# Mutating a minibinder against a Pseudomonas response regulator

The starting design is a 90-residue minibinder that lays one strand and one helix against its target, a response regulator from Pseudomonas. Nothing here has been assayed: the structures and all effects on binding are a model's predictions.

Target, possibly one domain of the protein: MNRVVIAEDEGLLVEMLTELFAEEGFVVTAFGTADEAWRHLKAQQSPPDLLFTDVKMPGRMDGLELADAFSALWPAIPVVISSGHVHSAEHPHSQTSFLAKPWSFDALSKVCRNVRASTS

Starting binder: MVRVKIEVDGKEHTFKIKREPSEDGPLIIIEDEDGSEIVFFDKEGTFEKLKEVVEEEEESLEEFEEMAKKSKAIRVILRLLKRLARRRSQ

On the binder's fourth strand, Ile38 and Phe40 cover a hydrophobic patch around target Met16, while Phe41 makes a backbone-to-backbone hydrogen bond with target Trp103. The binder's third helix sets nonpolar side chains against target Leu12, Met16, Leu20 and Phe105. Its Lys72, Arg75, Arg79, Arg83 and Arg87 form salt bridges along the target's acidic stretch of Glu15, Glu19, Glu23 and Glu24.

Each round mutates the best binder so far, the parent sequence, and is compared with it. Mutations carry forward only where noted.

Round 1. Lysine goes in place of Phe40, which touches target Met16, Trp103 and Phe105, and histidine in place of Arg79, which pairs with target Glu23. The modelled interface deteriorates sharply, and no reliable binding mode emerges. Burying a charge and losing a salt bridge could both contribute.

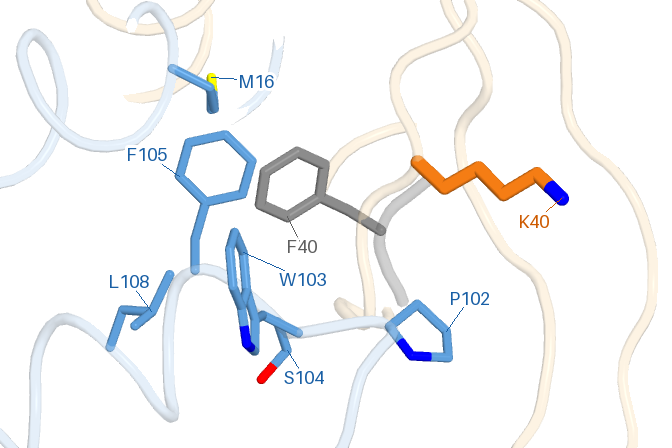
Lysine in place of Phe40, overlaid on the parent's pose near target Met16, Trp103 and Phe105, with the old side chain gray, the new one orange and target residues blue. Only one of the repeated predictions is pictured each time, with dashes for its possible hydrogen bonds; the discussion ignores those that don't recur across predictions.

Round 2. Histidine in place of Arg79 returns, now with tyrosine in place of Ile38, which rests on target Leu12 and Met16. The calculation strongly disfavors the pair and cannot place the binder confidently. Tyrosine may crowd the patch, and mostly neutral histidine is probably a poor partner for glutamate.

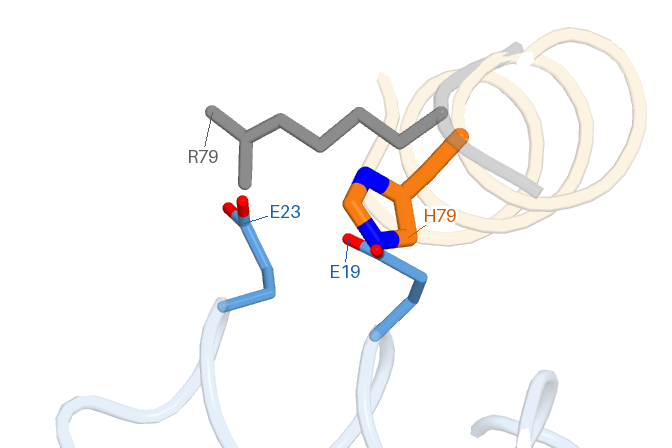
Histidine in place of Arg79, overlaid on the parent's pose beside target Glu19 and Glu23.

Round 3. This round puts methionine in place of Arg83 and isoleucine in place of Arg87. Both arginines pair with target Glu15, and Arg83 also with target Glu19. The variant is far inferior by the score. Its placement is uncertain, plausibly because nonpolar side chains cannot replace those salt bridges.

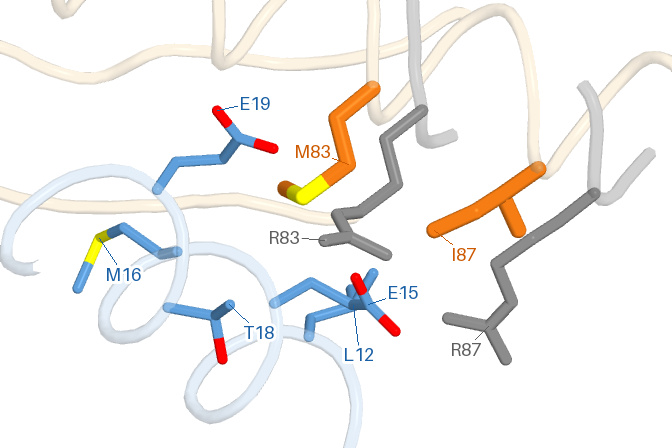
Methionine in place of Arg83 and isoleucine in place of Arg87, near target Glu15 and Glu19.

Round 4. Tyrosine goes in place of Phe41, which lies against target Pro102 and Ser104, and methionine in place of Ala73, which touches target Phe105. The modelled interface holds about level. Both new residues keep the same partners, suggesting room for these larger side chains.

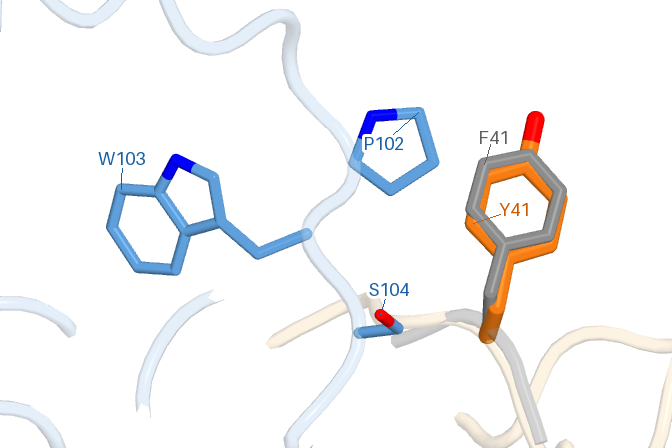
Tyrosine in place of Phe41, beside target Pro102, Trp103 and Ser104.

Round 5. The mutations are methionine in place of Phe40, on the hydrophobic patch, with glutamine in place of Arg75 and isoleucine in place of Arg79, both partners of target Glu23. Together they are predicted to impair binding severely. No dependable complex results, perhaps because that glutamate loses both countercharges, though the missing aromatic ring may also matter.

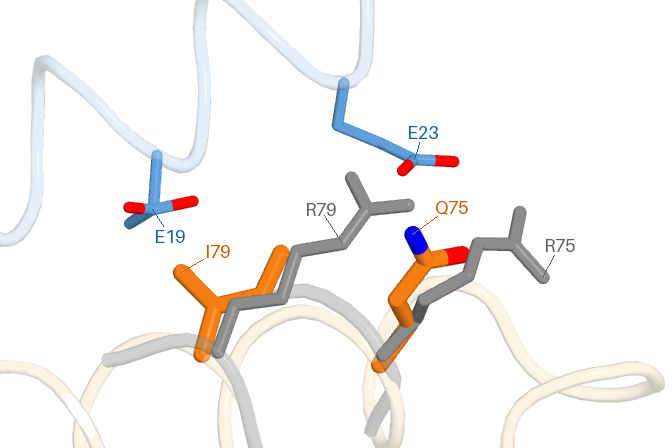
Isoleucine in place of Arg79 and glutamine in place of Arg75, overlaid on the parent's pose near target Glu19 and Glu23.

Round 6. Glutamine goes in place of Val39 and arginine in place of Phe41, both of which touch target Pro102. The calculation has no real preference. Gln39 keeps that contact, while Arg41 hydrogen-bonds to the proline's backbone and leans on target Trp103, so extra contacts need not bring a predicted gain.

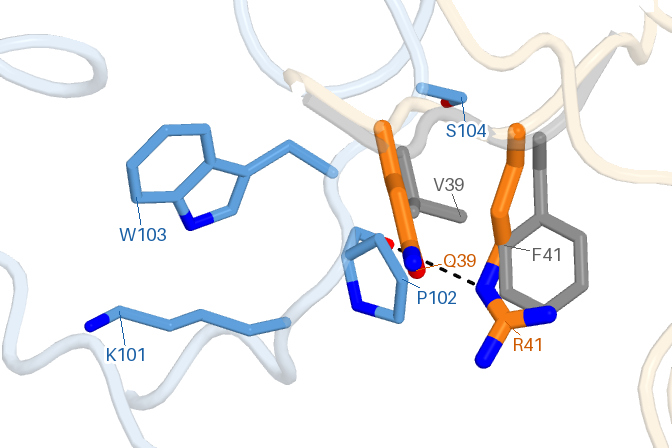
Arginine in place of Phe41 and glutamine in place of Val39, along target Lys101 to Ser104.

Round 7. Asparagine goes in place of Ser36, which grazes target Leu12, and methionine in place of Phe41, against target Pro102 and Ser104. The modelled interface improves, and both mutations join the parent sequence. The contacts are essentially unchanged, so they explain neither the gain nor which mutation supplies it.

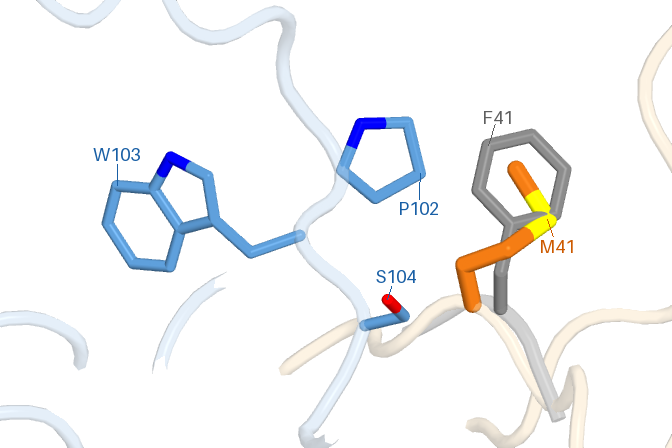
Methionine in place of Phe41, beside target Pro102, Trp103 and Ser104.

Round 8. The binder's first helix takes phenylalanine in place of Lys51 and leucine in place of Val53, neither in steady contact with the target. This variant outperforms the parent sequence in silico and replaces it. The new residues also stay off the interface, and binder Met41 loses touch with target Pro102. An effect through the binder's own fold is possible, but the contacts offer no explanation.

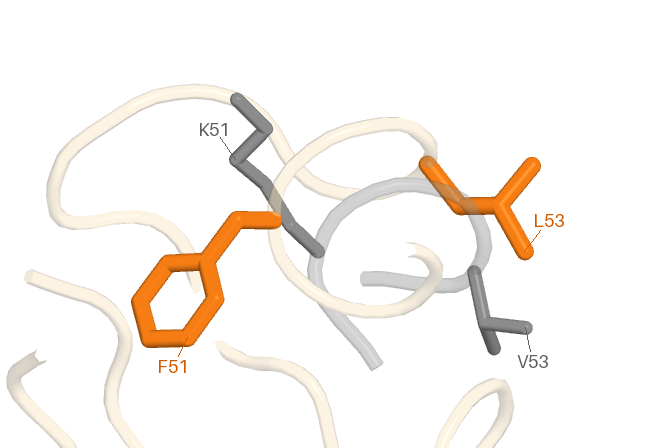
Phenylalanine in place of Lys51 and leucine in place of Val53, with no target residue close enough to draw.

Round 9. Glutamine goes in place of Ile77, which touches target Phe105, and phenylalanine in place of Arg83, the partner of target Glu15 and Glu19. The result is heavily disfavored by the calculation, with no trustworthy pose. Lost charge pairing is a likely cause, possibly compounded by a polar group beside the target's aromatic ring.

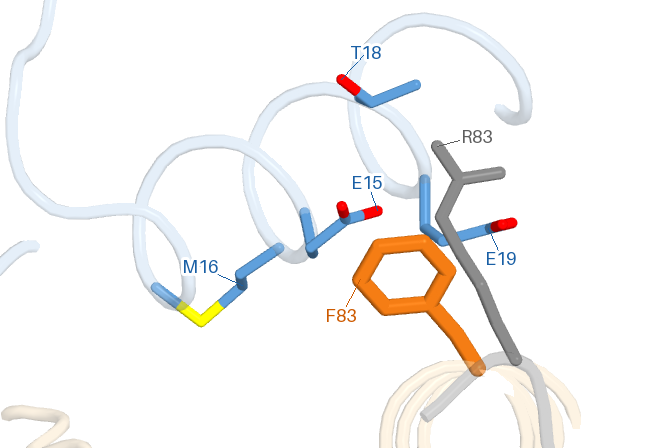
Phenylalanine in place of Arg83, overlaid on the parent's pose near target Glu15 and Glu19.

Round 10. Three positions off the interface change: glutamate in place of Lys49, isoleucine in place of Glu59 and alanine in place of Ser60. The variant is comparable by the score, presumably because the replacements make no lasting target contact either.

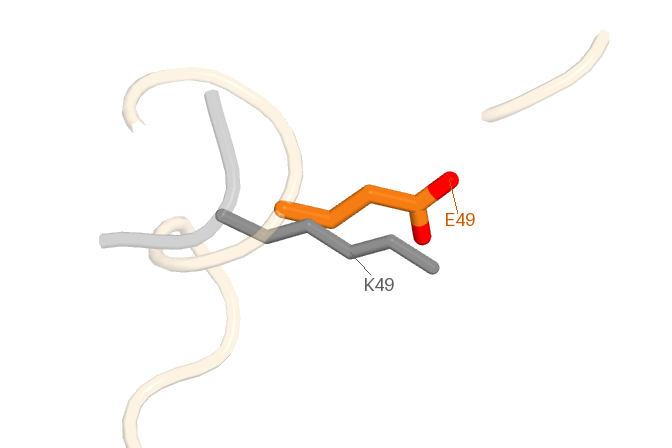
Glutamate in place of Lys49, with no target residue in drawing range.

Round 11. Asparagine goes in place of Glu44, which sits against the like-charged target Asp106, and tyrosine in place of Arg75, which pairs with target Glu23. The modelled interface deteriorates. Asn44 only brushes the aspartate. Tyr75 still touches the glutamate but makes no salt bridge, and binder Arg79 loses its own, probably outweighing any relief from repulsion.

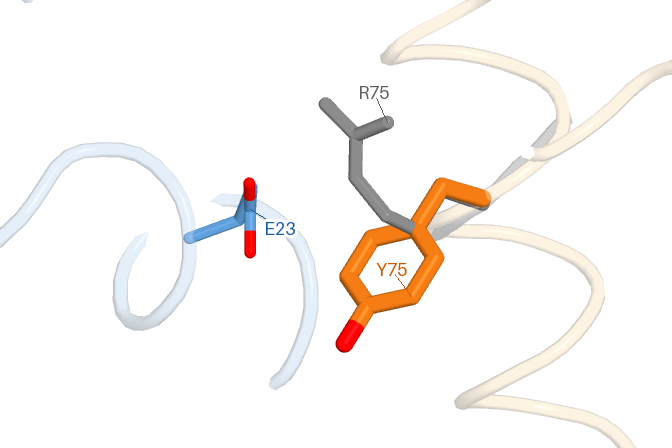
Tyrosine in place of Arg75, beside target Glu23.

Round 12. This round tries tyrosine in place of His13 and asparagine in place of Pro26, both off the interface. Predicted binding stays about the same. Neither newcomer engages the target, which likely accounts for the indifference.

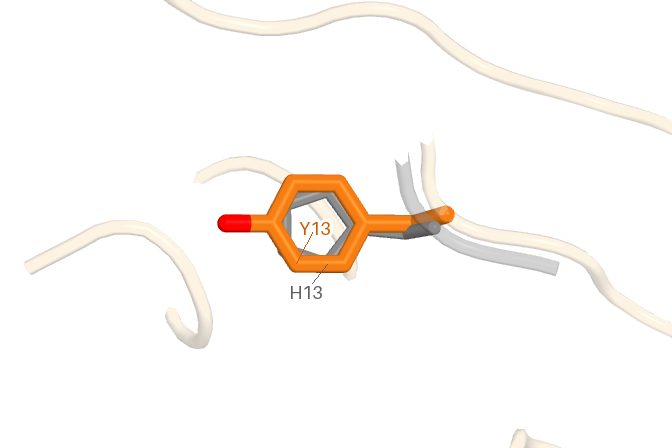
Tyrosine in place of His13, with no target residue near enough to show.

Round 13. Isoleucine goes in place of Ala73, Leu80 and Arg83. On the target, the first touches Phe105, the second Glu15 and Met16, and the third Glu15 and Glu19. The variant underperforms badly in silico. Ile73 keeps its partner, Ile80 trades target Glu15 for Glu19, and Ile83 meets both glutamates without salt bridges. Lost charge may be responsible, as may the awkward fit of beta-branched residues in a helix.

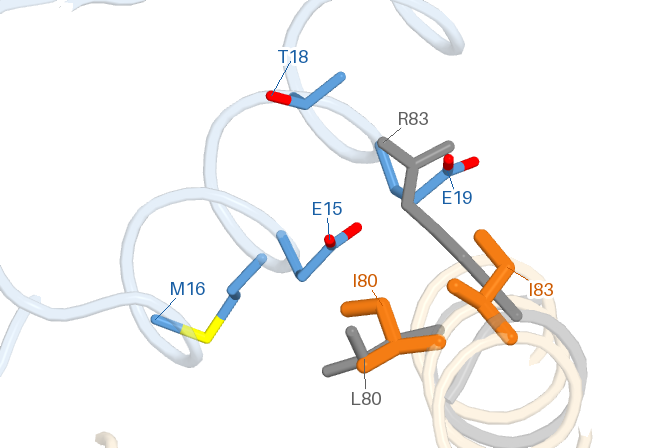
Isoleucine in place of Arg83 and Leu80, near target Glu15, Met16 and Glu19.

Round 14. Isoleucine in place of Leu80, by target Glu15 and Met16, comes with tyrosine in place of Phe40, which now touches target Phe105. The pair is far inferior by the score. Ile80 shifts as before, and Tyr40 adds target Met16 and Ser104. Binder Met41 regains target Pro102, while target Phe105 exchanges binder Ile77 for Lys72. The hydroxyl may be costly to bury, or isoleucine may fit poorly.

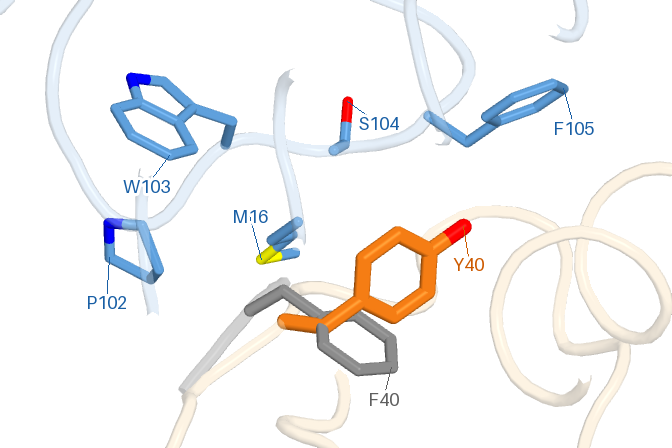
Tyrosine in place of Phe40, among target Met16, Ser104 and Phe105.

Round 15. Valine goes in place of Phe40, by target Phe105, and lysine in place of both Val76 and Leu80. Val76 nestles among target Glu19, Leu20, Glu23 and Phe105, and Leu80 meets target Glu15 and Met16. The modelled interface deteriorates greatly, leaving the binder's position unresolved. Despite the nearby acids, these sites probably need nonpolar packing, which the smaller Val40 may erode further.

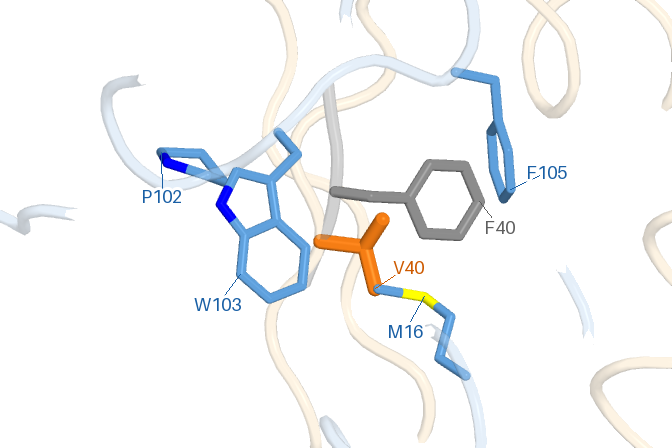
Valine in place of Phe40, overlaid on the parent's pose near target Met16, Trp103 and Phe105.

Round 16. Arginine goes in place of Met41, which contacts target Trp103 and Ser104, and lysine in place of Arg83, paired with target Glu15 and Glu19. The calculation finds little difference. Arg41 keeps the backbone hydrogen bond and Lys83 both salt bridges, although some packing is lost. Positive charge seems to be what matters at binder position 83.

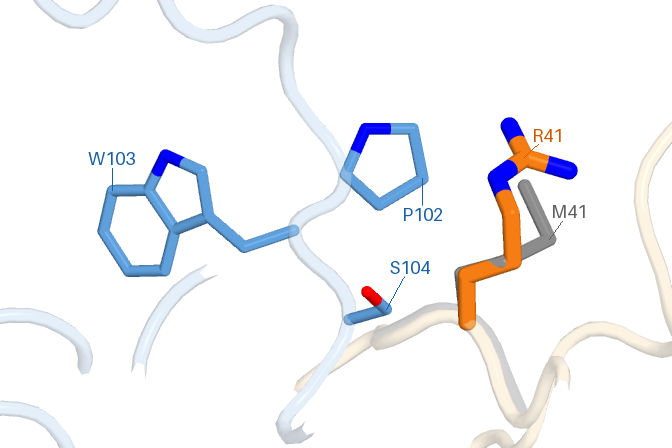
Arginine in place of Met41, beside target Pro102, Trp103 and Ser104.

Round 17. Phenylalanine goes in place of Met41, along target Trp103 and Ser104, and aspartate in place of Leu80, against target Glu15 and Met16. This is predicted to impair binding greatly, and no convincing complex forms. Since the starting design accommodates Phe41, suspicion falls on Asp80, which removes hydrophobic surface and sets one acid beside another.

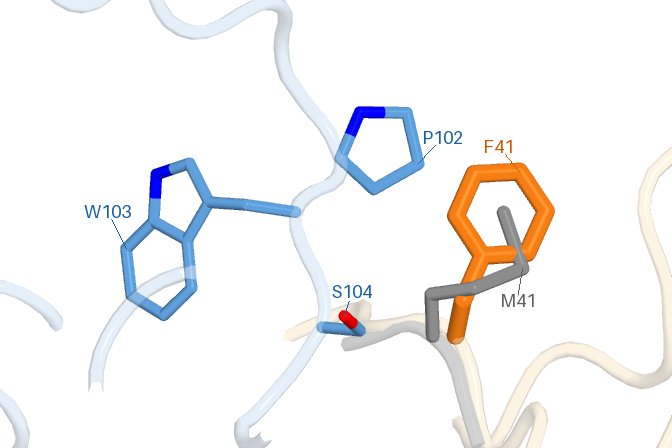
Phenylalanine in place of Met41, beside target Pro102, Trp103 and Ser104.

Round 18. Alanine in place of Val2 and serine in place of Thr46, both off the interface, accompany valine in place of Ile77, which touches target Phe105. The calculation favors the trio, and all enter the parent sequence. Val77 makes no steady target contact, nor do the other two, but binder Met41 now rests against target Pro102 and Trp103. The strand may settle more snugly, though no single mutation can be credited.

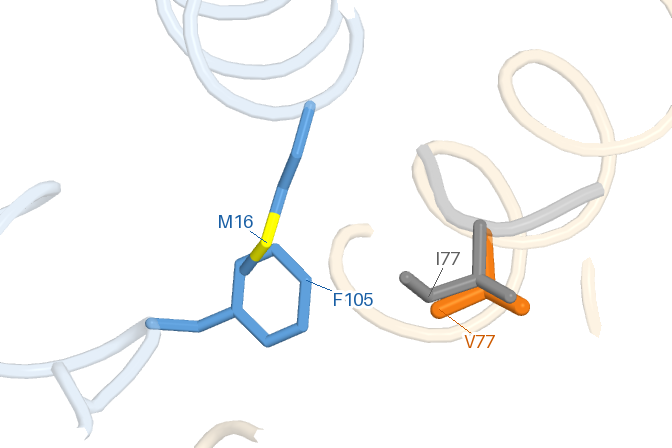
Valine in place of Ile77, near target Met16 and Phe105.

Round 19. Isoleucine goes in place of Met41, which spans target Pro102 to Ser104, and lysine in place of Leu84, which touches target Leu12 and Glu15. The variant underperforms in silico. Ile41 retains the backbone hydrogen bond but otherwise touches only target Pro102. Lys84 gains a salt bridge to target Glu15 as binder Arg83 loses one, so the new charge apparently just displaces an existing partner.

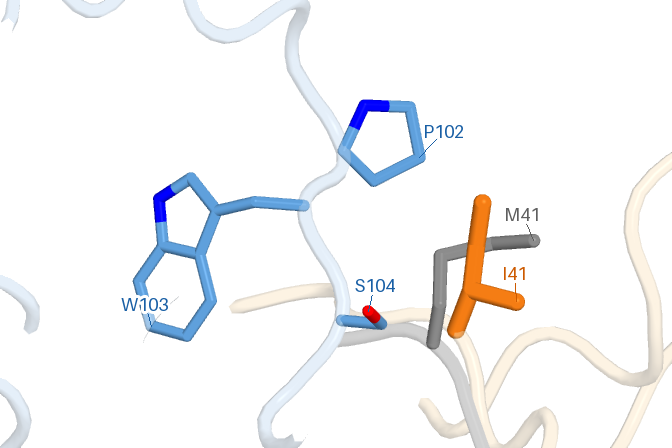
Isoleucine in place of Met41, beside target Pro102, Trp103 and Ser104.

The best design overall comes from round 18 and carries Ala2, Asn36, Met41, Ser46, Phe51, Leu53 and Val77. It is far superior to the start by the score, with a confidently predicted interface.

Final binder: MARVKIEVDGKEHTFKIKREPSEDGPLIIIEDEDGNEIVFMDKEGSFEKLFELVEEEEESLEEFEEMAKKSKAIRVVLRLLKRLARRRSQ

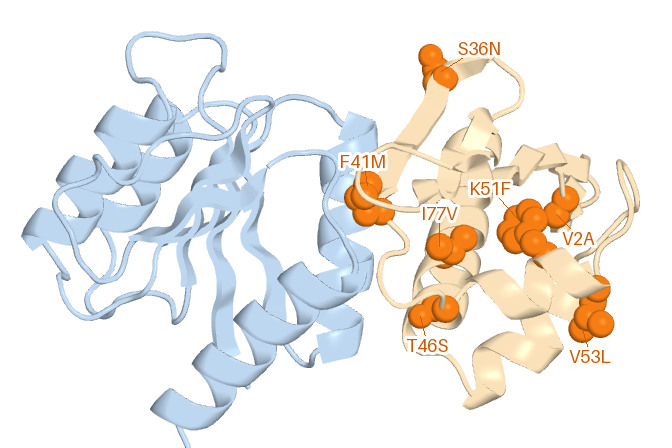
The final complex, with the target pale blue, the binder pale orange and side chains that differ from the start as orange spheres.

Against this target, the predictions favor a nonpolar center bordered by positive charge, though every round combines mutations and single-position preferences remain inferences. The center consists of binder Ile38, Phe40, Val76, Leu80 and Leu84, covering target Leu12, Met16, Leu20 and Phe105. The border consists of binder Lys72, Arg75, Arg79, Arg83 and Arg87, facing the target's glutamates, with lysine also tolerated at 83. Binder position 41 holds target Trp103 through its backbone and accepts aromatic or long, flexible side chains, with methionine in the best design.

The predictions argue against putting charges into the center, replacing Phe40 or Leu80, and trading the helix's salt-bridging arginines for neutral residues.